User: The target is a response regulator from Dyella, possibly just one domain of it, and the binder is a 125-residue nanobody.

Target sequence: MKTVLLVDDNRDVLEVTAFMLEDAGYEVVAAHSSEQALQVASVRPDIGVVVTDLNLKQGMSGIEMGKAMHDEGLKCPMIVMSGDCEPPWEELQSWMRYLPKPFDRKTLLAAITEHA

Starting nanobody: DVQLVESGGGLVQPGGSLRLSCAASGFTFSIYEMGWFRQAPGKEREFIGAITPGLGLTVYAVSEKGRFTISRDNSKNTLYLQMNSLRPEDTAVYYCAASEILSVGRLFEDVVDYWGQGTLVTVSS

Predicted structure:
Amino acid sequence: MKTVLLVDDNRDVLEVTAFMLEDAGYEVVAAHSSEQALQVASVRPDIGVVVTDLNLKQGMSGIEMGKAMHDEGLKCPMIVMSGDCEPPWEELQSWMRYLPKPFDRKTLLAAITEHA
Amino acid sequence: DVQLVESGGGLVQPGGSLRLSCAASGFTFSIYEMGWFRQAPGKEREFIGAITPGLGLTVYAVSEKGRFTISRDNSKNTLYLQMNSLRPEDTAVYYCAASEILSVGRLFEDVVDYWGQGTLVTVSS
């Protein structure tokens, strides 16, 4: 369980977060849209955890994307990140964990280790 | 049409240095992660390292740490690989790769959008 699919439409945040995870010993594939993320998921069954922003601005939300991945056979845990005051708790699936922003490196890494 | 053209390969003695270049055209270089792979005779293609398009962050394969340096010049649409302290086991065809999907730790072959044709590096006394 060393491959993380990271999804965030902010490209600079994507780069910083991906390198933080790589520094912690993970291999990271990072997508900037739900479309890219679904493409990666369709060809990478070795993904062990998905870490996604809830709000991806174009296409599906992170939750909708995660449900689509699960329906297509990627049955791994998911961490959904958001700065929203009121997350859509009733939409979260049993394999999804919510991680509120802001968070530090230790909090993100603990979430991945505990959940994945 | 997309092209990635590697150059700078050749014969070098052990302990020597080479600088490889990869000239890119046909796509927006500044938004693509760029990377280097190599393939020795009879072996599978292996990841060397990569550099991100935005912040220029680099990652290298553990075995290459300290000897190889990746850089890019977005104004020239060119990727570079500086190789120092070369060894006979570095003999391989070196490939440039481009991916719009960011892949940290290595570029994964399934997500690479474009490959170069390769440049041969031979390290021999």

Where do they meet?

Expert: The site spans a target helix carrying E15, F19 and E22, a strand from V28 to A30, and another helix carrying Q36 and V40. The nanobody's CDR2 loop covers E15 and F19, while CDR3 reaches across both helices and the strand. Numbering is sequential along each chain and follows no antibody scheme. All structures and binding effects here are computed predictions rather than measurements.

User: What does I101A do in the nanobody's CDR3?

Expert: Predicted affinity falls sharply, so the start remains the best design so far. I101 rests against target Q36 and V40, whereas the alanine mutant cannot be placed reliably on the target. A lone methyl group is probably too short to cover that helix surface.

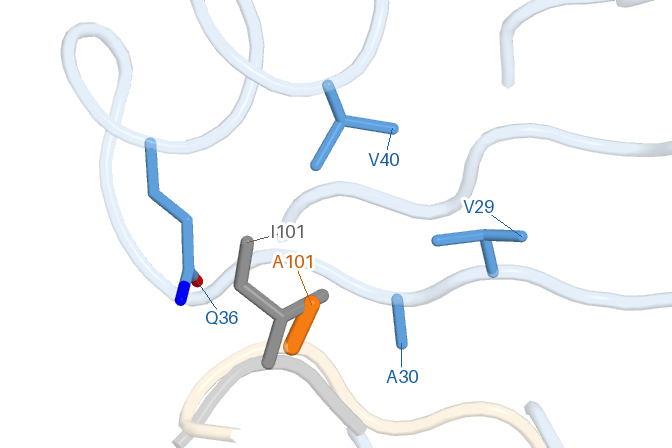
I101A is shown near target V29, A30, Q36 and V40, with the old side chain gray, the new one orange and target residues blue. Here and below, any dashes link polar atoms that lie close in one sampled model; a bond that most other predictions lack is treated as absent in the text.

User: How about D110V, further along CDR3?

Expert: It is expected to hurt and is dropped. D110 only grazes target R44, and with valine the binding arrangement becomes uncertain. A nonpolar side chain may be a poor neighbor for arginine, though so faint a starting contact explains little.

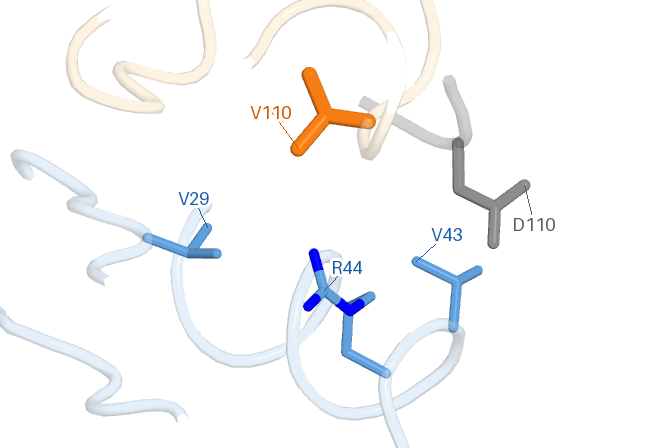
D110V is shown with target V29, V43 and R44.

User: What happens with L55T in CDR2?

Expert: Predicted binding is much weaker, and leucine stays. L55 lies against target E15 and hydrogen-bonds to it through its backbone. The mutant gives no dependable model of the complex, but the shorter, beta-branched threonine plausibly loses packing and disturbs that backbone's position.

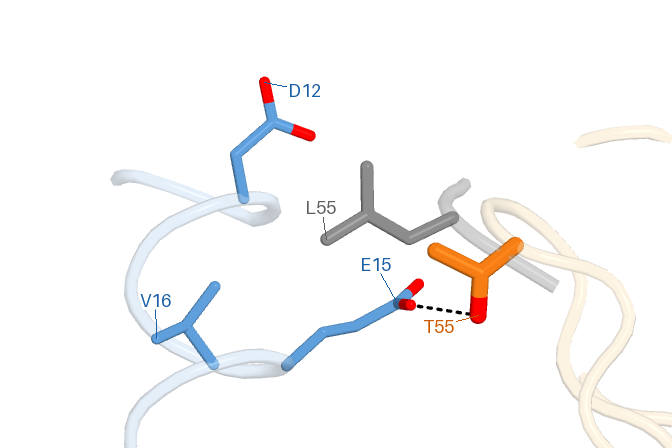
L55T appears beside target D12, E15 and V16.

User: And D110T?

Expert: Predicted affinity rises greatly, making this the best design so far. Where aspartate hardly reaches target R44, threonine forms a hydrogen bond with it. Elsewhere, binder I31 gains contact with target R11, while binder V104 loses its backbone hydrogen bond to target V28. The hydroxyl may supply what the similarly shaped valine lacks, although the wider adjustment could also contribute.

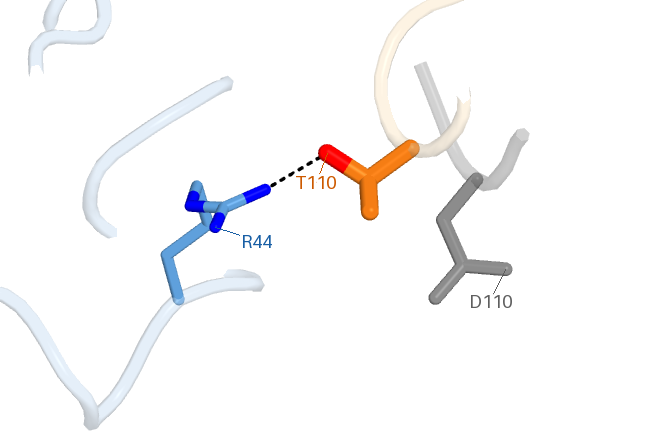
D110T is shown at target R44, with the old binder laid onto the new pose.

User: With T110 in place, what does T58W do?

Expert: This mutant is a far poorer predicted binder and is set aside. Both threonine and tryptophan merely brush target F19 from this CDR2 position, so the contacts do not explain the loss. The bulky ring might strain the loop.

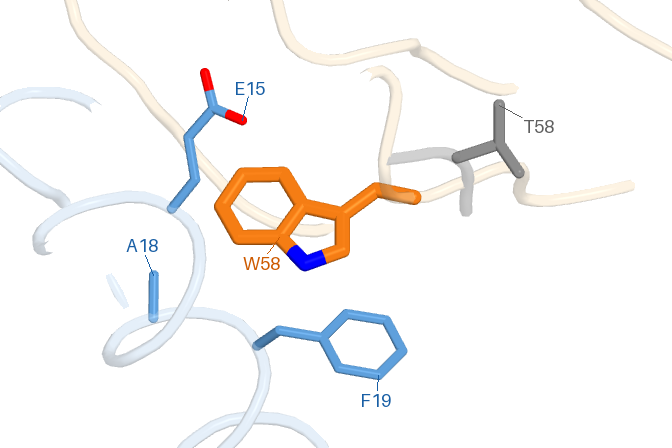
T58W is drawn with target E15, A18 and F19.

User: How does L102F in CDR3 fare?

Expert: Predicted affinity falls, so leucine is retained. L102 nestles against target L14, E15 and A30, and its backbone hydrogen-bonds to that of A30. Phenylalanine keeps all of this and also reaches target A18. Touching more residues need not mean fitting better, and the rigid ring may crowd a space suited to leucine.

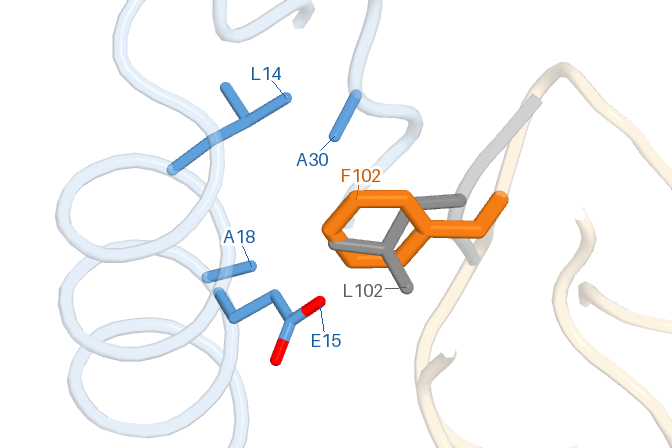
L102F is shown among target L14, E15, A18 and A30.

User: What about V59Y in CDR2?

Expert: Predicted binding is about the same, and the edit is not carried forward. Valine and tyrosine both lean on target F19. The aromatic ring finds no additional partner, which suggests that valine already provides the useful hydrophobic contact.

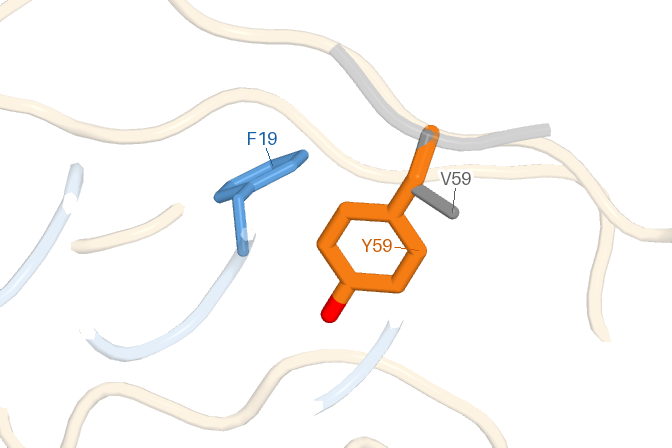
V59Y appears next to target F19.

User: What does S103G do in CDR3?

Expert: It is expected to help, and D110T+S103G becomes the best design so far. Serine hydrogen-bonds to the backbone of target V28, which glycine scarcely contacts. However, binder V104 regains its backbone hydrogen bond with V28, and both V104 and binder L107 now settle against that residue. Binder L102 loses contact with target L14. Removing the side chain probably lets the loop lie closer along the strand.

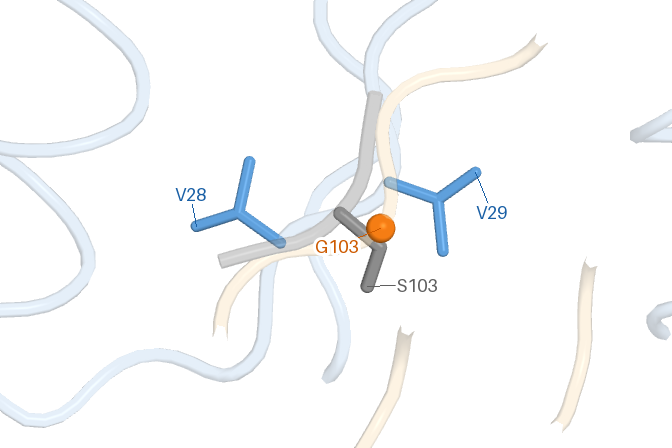
S103G is shown alongside target V28 and V29.

User: On that design, what is the effect of I31D in CDR1?

Expert: Predicted affinity is essentially unchanged, so isoleucine stays. Its packing against target R11 gives way to a salt bridge, and binder R106 gains another with target E27. At an exposed site, the cost of drawing charges out of water may cancel their attraction.

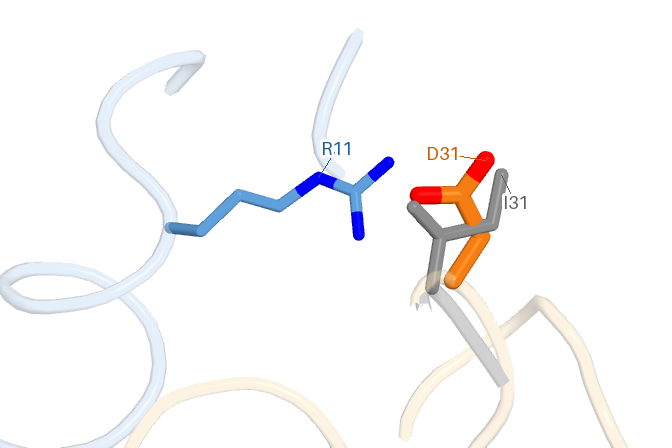
I31D is drawn with target R11.

User: And V104T in CDR3?

Expert: Predicted binding is far weaker, and the edit is rejected. Valine contacts target A18, F19, E22 and V28. Threonine keeps only the E22 packing, although it preserves the backbone hydrogen bond to V28 and adds a side-chain bond to that backbone. Elsewhere, binder E100 gains a salt bridge to target R11, binder L107 reaches target T3 and V29, and binder L55 leaves target D12. The gains apparently cannot offset placing a hydroxyl in a largely hydrophobic patch.

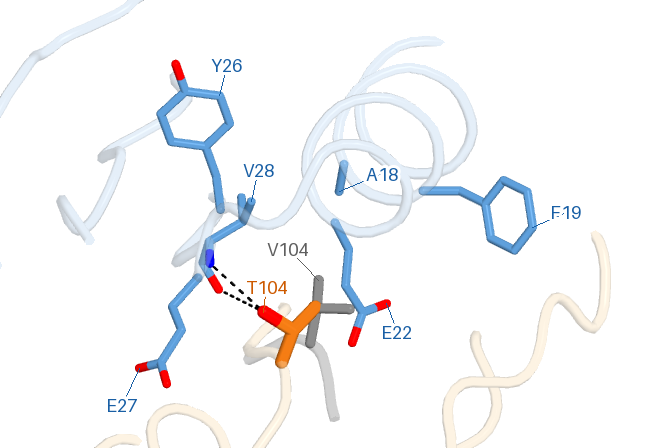
V104T is shown amid target A18, F19, E22 and V28.

User: What about V104M?

Expert: This is a much better predicted binder, so D110T+S103G+V104M is now the best design so far. Methionine contacts target A18, F19, E22 and V28 as valine does, though without the backbone hydrogen bond to V28. Binder P53 now meets target E15, binder L102 returns to target L14, and the backbone of binder G105 bonds to target E22, while binder T52 loses target F19. The longer, flexible, nonpolar side chain probably fills the space between helix and strand more fully.

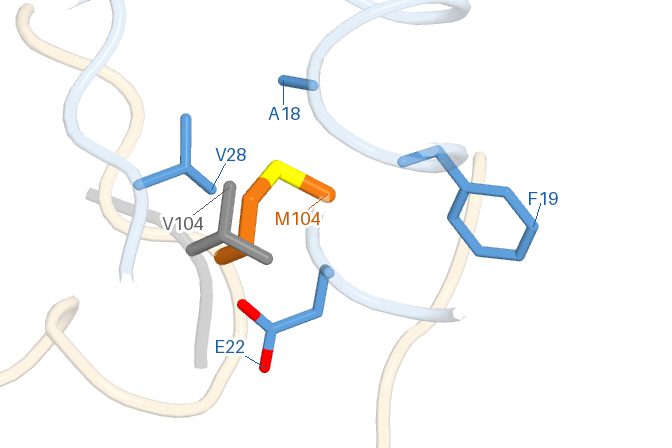
V104M is shown amid target A18, F19, E22 and V28.

User: With M104 included, how does G103R fare?

Expert: Predicted affinity falls steeply, and glycine is kept. G103 only skims target E22 and V28, and the arginine mutant has no trustworthy placement. Since glycine also outperforms serine, the loop likely has little room for a side chain here.

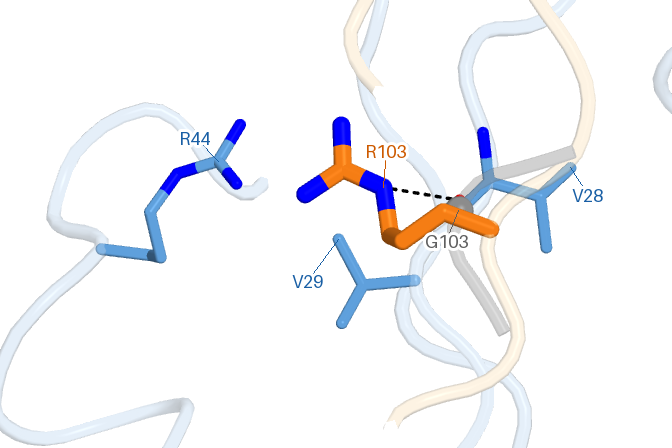
G103R appears with target V28, V29 and R44.

User: What does E100R do in CDR3?

Expert: It is expected to hurt badly, so glutamate remains. In the best design so far, E100 hydrogen-bonds to target H32, while the mutant's contacts are too uncertain to describe. A longer side chain of opposite charge could lose that bond and be repelled by target R11.

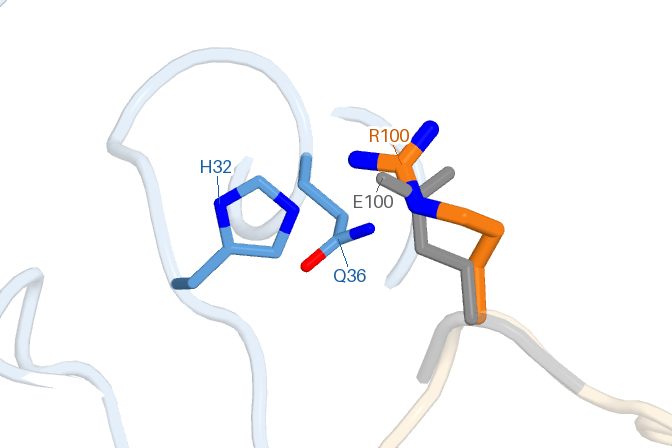
E100R is shown near target H32 and Q36, with the mutant laid onto the earlier design's pose.

User: How about G54N in CDR2?

Expert: Predicted binding holds roughly steady, and the edit is not adopted. Asparagine preserves glycine's backbone hydrogen bond to target E15 and adds a bond to target D12. There seems to be room for it, but the new bond may simply replace one to water.

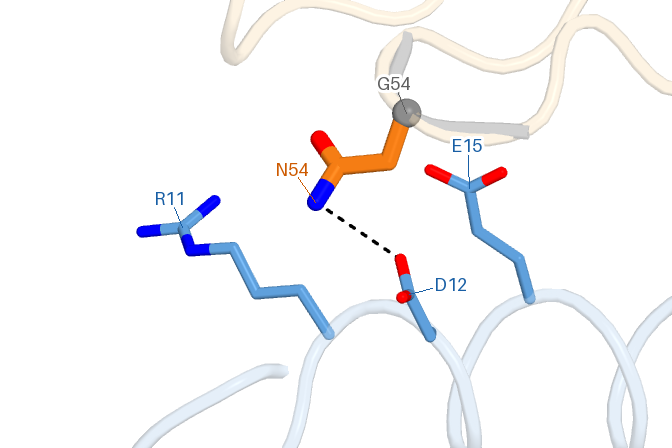
G54N is drawn beside target R11, D12 and E15.

User: And L107M in CDR3?

Expert: There is no clear change in predicted affinity, so leucine stays. L107 lies across target T3, E27, V28 and V29. Methionine keeps all but T3, while binder V59 picks up target E22. Either hydrophobic side chain appears able to cover this stretch of strand.

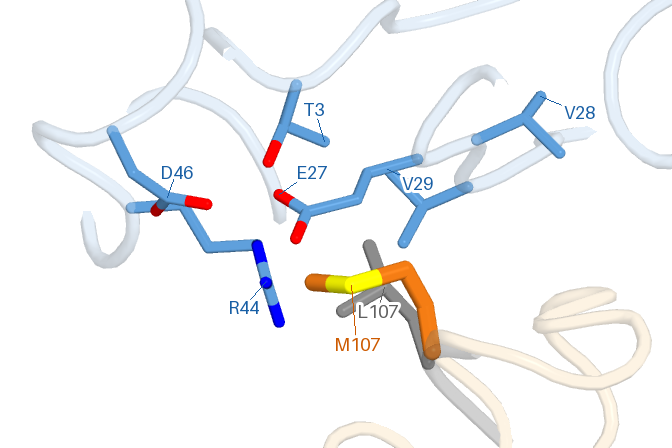
L107M is shown with target T3, E27, V28 and V29.

User: What happens with L55K in CDR2?

Expert: The mutant is a much poorer predicted binder and is discarded. Here L55 sits against target D12 and E15, with its backbone bonded to E15. Lysine might seem a natural partner for those acids, yet no convincing complex emerges. Together with L55T, this suggests that leucine's shape and nonpolar surface matter more than complementary charge.

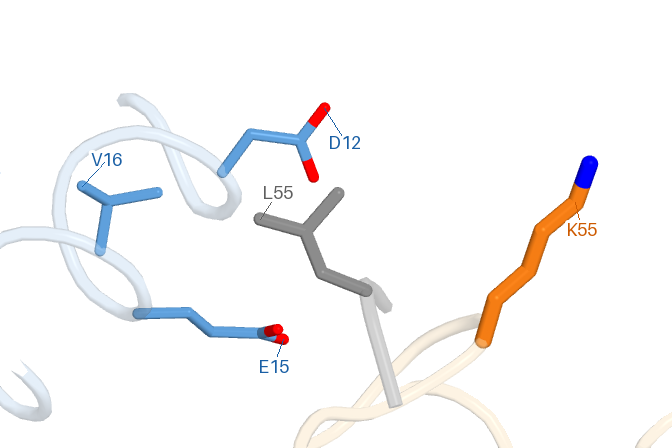
L55K is shown near target D12, E15 and V16, with the mutant laid onto the earlier design's pose.

User: Which design ranks highest overall?

Expert: D110T+S103G+V104M does, with much stronger predicted binding than the start and a confidently modelled interface.

Final sequence: DVQLVESGGGLVQPGGSLRLSCAASGFTFSIYEMGWFRQAPGKEREFIGAITPGLGLTVYAVSEKGRFTISRDNSKNTLYLQMNSLRPEDTAVYYCAASEILGMGRLFETVVDYWGQGTLVTVSS

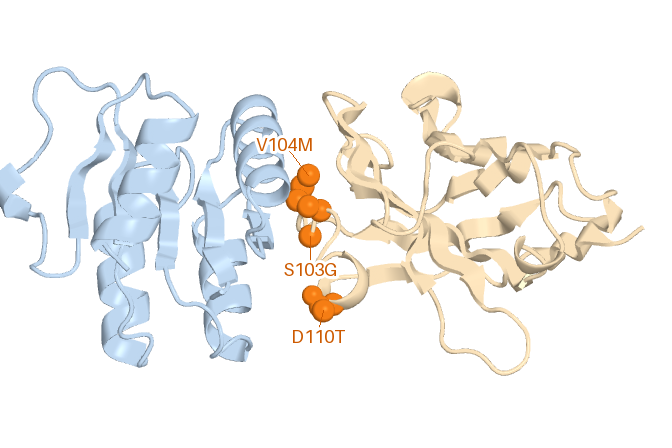
The whole final complex shows the target in pale blue and the binder in pale orange, with side chains that differ from the start as orange spheres.

User: So what does this target want from a binder?

Expert: The predictions favor well-fitted hydrophobic side chains in CDR3: I101 against target Q36 and V40, L102 against target L14, E15 and A30, and M104 against target A18, F19, E22 and V28. Leucine or methionine serves at binder position 107, and glycine is preferred at 103, probably because it lets its neighbors approach the strand.

In CDR2, the favored design surrounds target E15 with hydrogen bonds from T52 and the backbones of G54 and L55, keeps leucine at 55, and covers target F19 with L57 and V59. Polar CDR3 residues complete the interface: E100 pairs with target H32, R106 with target E22, and T110 with target R44.

The predictions disfavor trimming binder position 101 to alanine, bulky rings at 58 or 102, threonine at 104, threonine or lysine at 55, arginine at 100 or 103, and valine at 110. Added salt bridges or hydrogen bonds, as at 31 and 54, do not necessarily raise predicted affinity, so the priority is a close nonpolar fit between the target's helix and strand.